Side-chain swaps in a minibinder against Pcc1

An arginine stood out among the mostly hydrophobic and small helical residues of this site, beside an exposed strand edge. The target was the transcription factor Pcc1 from an unclassified Candidatus Heimdallarchaeota, possibly a single domain of it. Interfaces were generated by modelling and then scored, so all structures and binding effects are predictions, not measurements.

Target: MISHESSFKMVIECKNSEIAQIISKSLEPENKQVDKNTTISMQVEDHKLIVQLESSSSVSTIRNTIDDIISTISTVESVYKSVKS

Starting minibinder, 89 residues: MELILSYLDILRDKVEIEQDGNKLTIYYKDQIIEIEKEEKEDEDIWQIIFYANGNNLKIVFYFKFYRASEEEVLELFKDVLKAYEEYFN

This is the structural model for those sequences.
């Protein structure tokens, strides 16, 4: 019996640790909103944000979560650029 | 990898492809994508790595799928490429 069907690891090398922390905090609500078949963990190491997702769900199911993560990162980057001067 | 190669052929001049057996290395703009299929007796294992570079971010995506069809893998590949072009390009 196979219990894990999909795994995803994202390593994000940010310009500085401030951006990495902002992205990590922005993703916290999504970490608590994942279904019971999916686990998301995050680590911030200096300028790097490491996001790991493991799921017993199909690839189709995790596509939405991955898209949400990418969209959140893009939004944070855009906002960070516009407020930091 | 017939579906993925057919899709890449549609992209033609936008991509450069290197193939080594069951491993494809795809160069698309500033991205490098590696797709590898490992065939087992009763399942295929897929690994995909995206190396994406933005202005302020450098992102590496690692995917591993144990029970995915090539169609599912292709749709994820398209999703990530589209997301990159919409958000980072």
């Amino acid at each position: 019996m196979i219990s894990h069907e999909s795994s995803f690891k994202m390593v994000i090398e940010c310009k500085n640790s401030e951006i990495a922390q902002i992205i990590s905090k922005s993703l916290e609500p999504e970490n608590k909103q994942v279904d019971k078949n999916t686990t998301i963990s995050m680590q911030v190491e200096d300028h790097k944000l490491i996001v790991q997702l493991e799921s017993s769900s199909s690839v189709s199911t995790i596509r939405n979560t991955i898209d949400d993560i990418i969209s959140t990162i893009s939004t944070v980057e855009s906002v960070y650029k516009s407020v930091k001067s | 990898m017939e579906l993925i190669l057919s899709y890449l052929d549609i992209l033609r001049d936008k991509v450069e492809i290197e193939q080594d057996g069951n491993k494809l290395t795809i160069y698309y703009k500033d991205q490098i994508i590696e797709i590898e299929k490992e065939e087992k007796e009763d399942e295929d294992i897929w690994q995909i790595i995206f190396y994406a570079n933005g202005n302020n971010l450098k992102i590496v995506f690692y995917f591993k799928f144990y029970r995915a069809s090539e169609e599912e893998v292709l749709e994820l590949f398209k999703d990530v490429l589209k997301a990159y072009e919409e958000y980072f390009n």

The binder's fifth strand paired with the target backbone from E5 to E13, while its second helix lay against the target helix bearing that arginine, R63. Each mutant was made from, and compared with, the baseline, meaning the best design so far. Below, swapped residues belong to the binder and their contact partners to the target.

(1) In Y66F+L76F, strand residue Y66 had paired with E5, and helix residue L76 had only grazed R63 and I66. The mutant ranked about level. F66 kept the pairing and F76 rested on V59, R63 and I66, but the added contact brought no evident benefit.

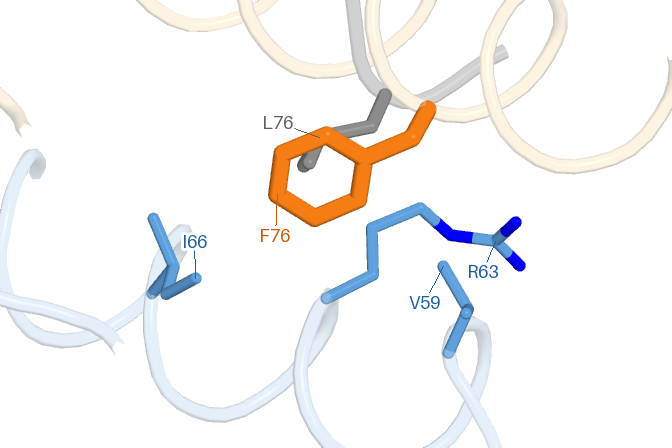
L76F beside target V59, R63 and I66, with the old side chain gray, the new one orange and target residues blue. The close-ups each come from a single predicted structure, whose polar contacts are dashed; the text counts only contacts that most of the models share.

(2) L57F+K58R+F63I altered three strand residues: L57 had touched C14 and E77, K58 had paired with E13, and F63 had met F8 and I66. Predicted affinity was essentially unchanged. F57 reached I12, I19, I23 and I73, and R58 formed a salt bridge with E13, while I63 lost I66, so the effects may have cancelled.

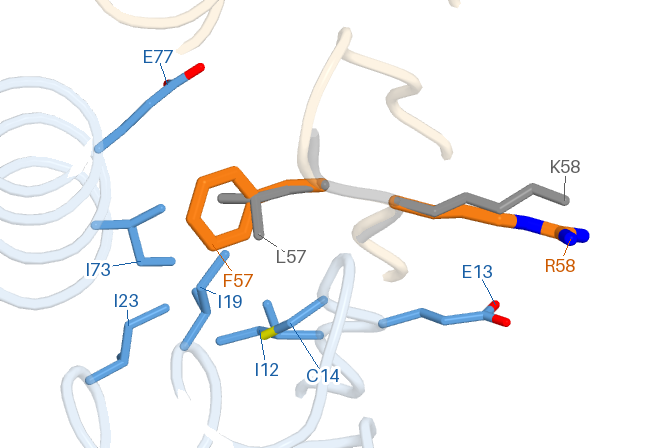
L57F+K58R with target I12, E13, C14, I19, I23, I73 and E77.

(3) Before N56R+L57M+F65Y, loop residue N56 had paired with the K15 backbone, L57 had touched C14 and E77, and F65 had lain on S6 and V59. The mutant ranked worse. M57 added contacts and Y65 kept the old ones, but R56 lost the pairing and lay against K15 and K81, perhaps an unfavorable gathering of positive charge.

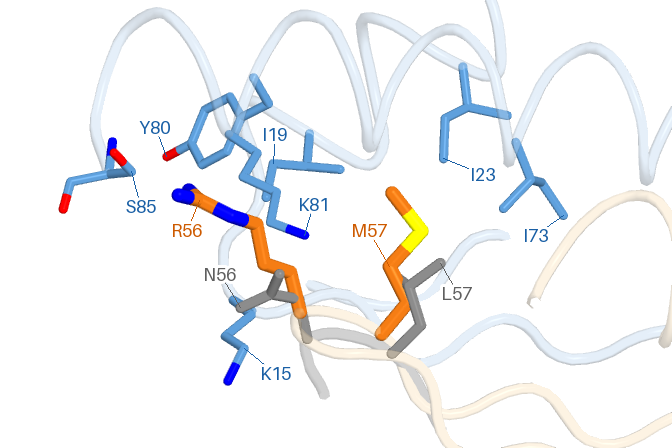
L57M+N56R with target K15, I23, I73 and K81.

(4) F61R+L76K+Y87V replaced F61, which had covered F8, M10 and I70; L76, at the edge of R63 and I66; and helix residue Y87, which had met I70, S71 and S74. The predicted loss was large, and the complex could not be modelled reliably. Placing two positive charges near hydrophobic surface and target R63 was a plausible cause.

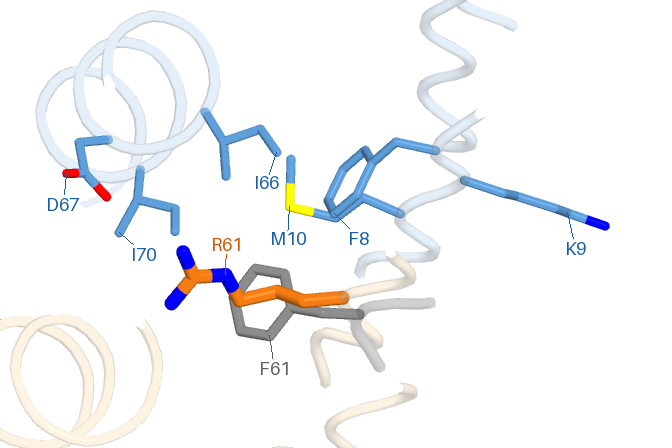
F61R with target F8, M10, I66 and I70.

(5) L76F+D79N changed the lightly engaged L76 and its helix neighbor D79, which had formed a salt bridge with R63. By the score, the mutant matched the baseline. F76 contacted V59, I62 and I66, and N79 merely leaned on R63, suggesting that the bridge was dispensable or compensated.

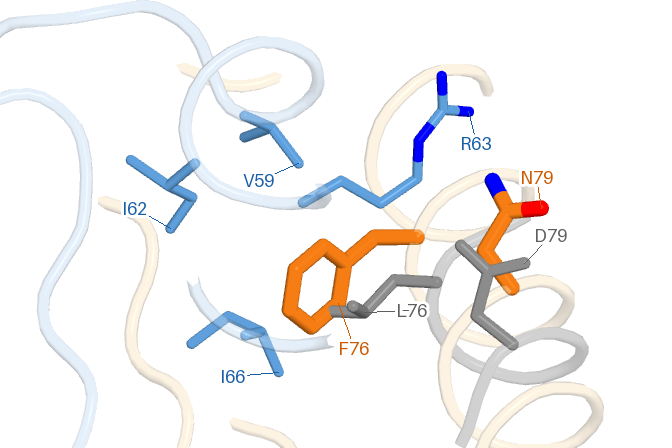
L76F+D79N with target V59, I62, R63 and I66.

(6) In I45T+N56G+F61E, I45 had made no lasting contact, N56 had paired with K15, and F61 had covered F8, M10 and I70. The ranking hardly moved. T45 stayed uninvolved, G56 lost the pairing, and E61 still lay on F8 and M10. An aromatic ring was apparently unnecessary at binder position 61.

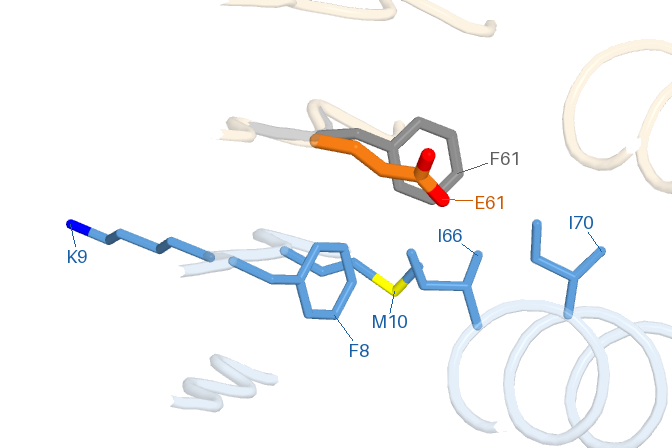
F61E with target F8, M10 and I70.

(7) L57D+E72R+F88L removed L57 from C14 and E77, helix residue E72 from V59, and F88 from I73 and S74. Predicted affinity was lower. R72 still touched V59. D57 hydrogen-bonded to the K15 backbone but sat near the like-charged E77, and L88 lost steady contact; either could have been costly.

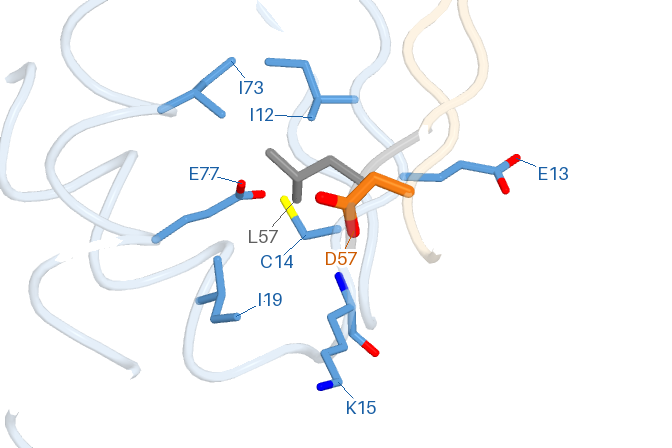
L57D with target C14, K15 and E77.

(8) In V60A+F65I+E72Q, V60 had paired with V11, F65 had touched S6 and V59, and E72 had also met V59. There was no appreciable predicted gain or loss. The pairing survived, as backbone bonds often do, and I65 and Q72 both retained V59, which may have sufficed.

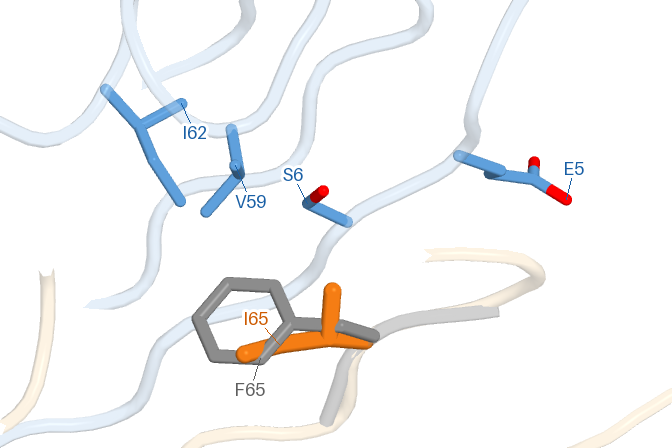
F65I with target S6, V59 and I62.

(9) E43Q+E72Y+D79Q changed E43, which had brushed I2; E72, on V59; and D79, the partner of R63. This mutant tied with the baseline. Q43 had no steady partner, Y72 reached H4 and hydrogen-bonded to S6 and the S57 backbone, and Q79 hydrogen-bonded to R63. Packing lost elsewhere on V59, I70 and S74 may have offset these contacts.

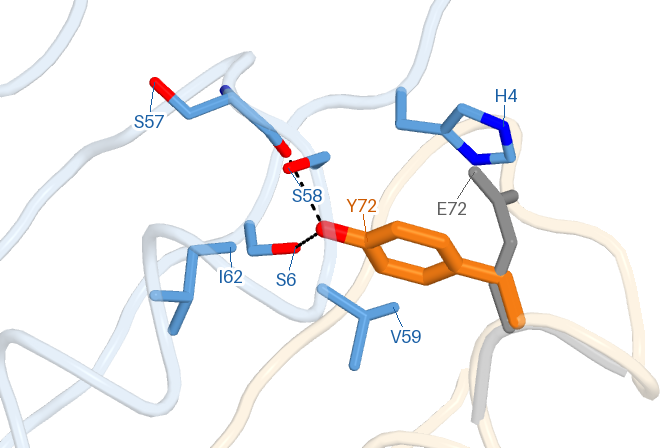
E72Y with target H4, S6, S57 and V59, the old binder laid onto the new pose.

(10) Before N55I+Y62M+E72Y, loop residue N55 had skimmed K81, Y62 had paired with K9 and lain over K9 and V11, and E72 had touched V59. The mutant was inferior by the score. I55 met E77 and K81, M62 lost V11, and Y72 again reached H4 and S6. Since E72Y had been tolerated in mutant 9, the other swaps were likelier causes.

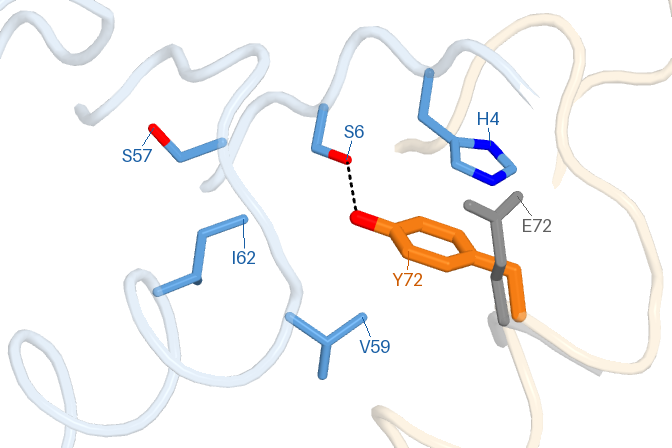
E72Y with target H4, S6 and V59, the old binder laid onto the new pose.

(11) In L57V+F65W+A68L, L57 had contacted C14 and E77, F65 had contacted S6 and V59, and loop residue A68 had scarcely reached V59. A predicted loss followed. L68 settled on H4 and V59, but V57 lost C14 and W65 only brushed E5 and S6. Valine may have been too short, or tryptophan too bulky.

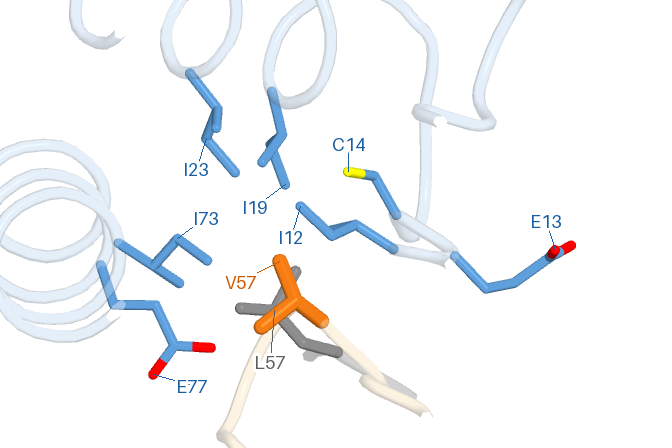
L57V with target I12, C14 and E77.

(12) F61E+F63Y replaced two strand phenylalanines, the first on F8, M10 and I70, the second on F8 and I66. The mutant ranked better and became the baseline. E61 retained F8 and M10, Y63 kept both partners, and binder Y87 gained a hydrogen bond to D67. More polar side chains might have suited the nearby target R63, although neither bonded to it in this model.

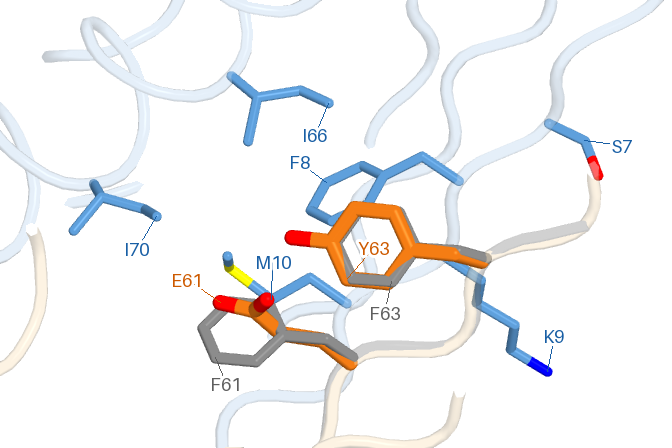
F61E+F63Y with target F8, M10, I66 and I70.

(13) In Y63R+F65W+R67S, Y63 had rested on F8 and I66, F65 on S6 and V59, and loop residue R67 had grazed I2, S3 and H4. Predicted affinity was far lower, with no dependable binding arrangement. An arginine aimed at hydrophobic surface probably fitted poorly, and F65W had also appeared in the inferior mutant 11.

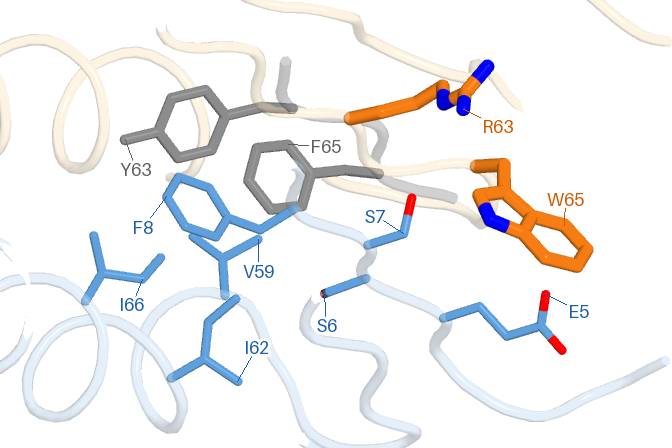
F65W+Y63R with target S6, F8, V59 and I66, the mutant laid onto the earlier design's pose.

(14) G54N+N55K+Y87V changed G54, barely at E77; N55, hydrogen-bonded to E77; and Y87, which had spanned D67, I70, S71 and S74. The mutant ranked much like the baseline. N54 stayed marginal, K55 had no steady contact, and V87 kept only S74. This tolerance suggested that Y87V was not the main problem in mutant 4.

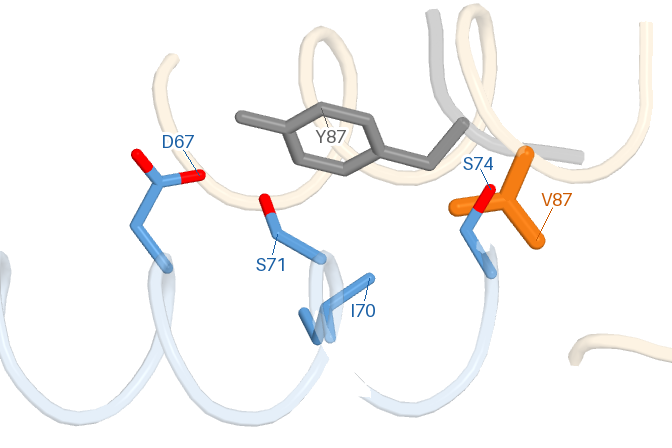
Y87V with target D67, I70, S71 and S74.

(15) In I48L+N55R+N56D, I48 had lacked a steady partner, while N55 and N56 had each made a backbone hydrogen bond to E77. Superior by the score, this mutant became the baseline. L48 and R55 made no lasting contact, but D56 formed a salt bridge with K81 despite lying near E77. That bridge was a likely contributor, consistent with the loss accompanying arginine here in mutant 3.

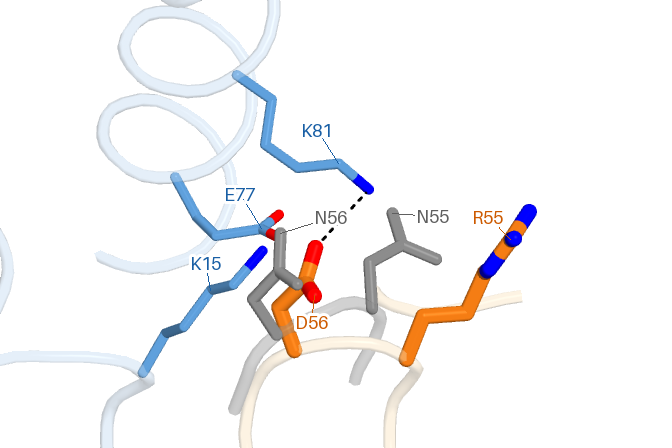
N56D+N55R with target K15, E77 and K81.

(16) D30N+G54V+V60T changed two residues without steady target contact, along with V60, which had paired with V11. The result was a predicted gain, and the swaps were kept. N30 and V54 remained uninvolved and T60 preserved the pairing, while binder R55 and K58 newly packed against E77 and E13. The contacts did not clearly explain the gain.

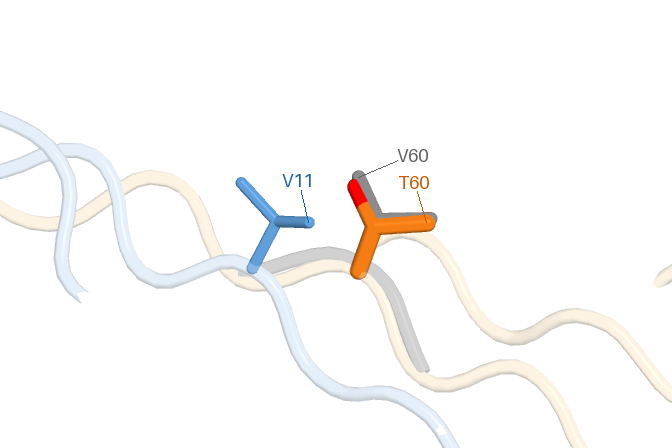
V60T with target V11.

The best design, D30N+I48L+G54V+N55R+N56D+V60T+F61E+F63Y, ranked far better than the start. In its confidently modelled interface, binder E61 formed a salt bridge with target R63, binder Y63 hydrogen-bonded to the same arginine, and binder R55 and D56 bridged to target E77 and K81, respectively.

Final design: MELILSYLDILRDKVEIEQDGNKLTIYYKNQIIEIEKEEKEDEDIWQLIFYANVRDLKITEYYKFYRASEEEVLELFKDVLKAYEEYFN

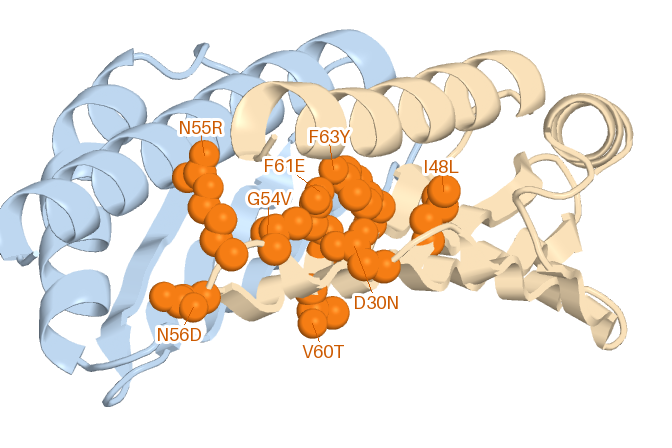
The final complex, with the target pale blue, the binder pale orange and side chains differing from the start as orange spheres.

Overall, the predictions favored a binder strand paired along target S7 to E13, with hydrophobic side chains at binder positions 57, 59 and 65 facing target C14, M10 and I12, and V59. They favored glutamate at 61 with tyrosine at 63, both covering target F8 and complementing its R63, and a loop with arginine at 55 and aspartate at 56 opposite target E77 and K81. Binder Y87 and F88 lay along the target helix, although the tyrosine appeared replaceable, and larger rings at 72 or 76 brought no evident gain. Because swaps were always combined, the warnings remained tentative: the predictions disfavored mutants with positive charge at binder 56, 61, 63 or 76, aspartate or valine at 57, or tryptophan at 65.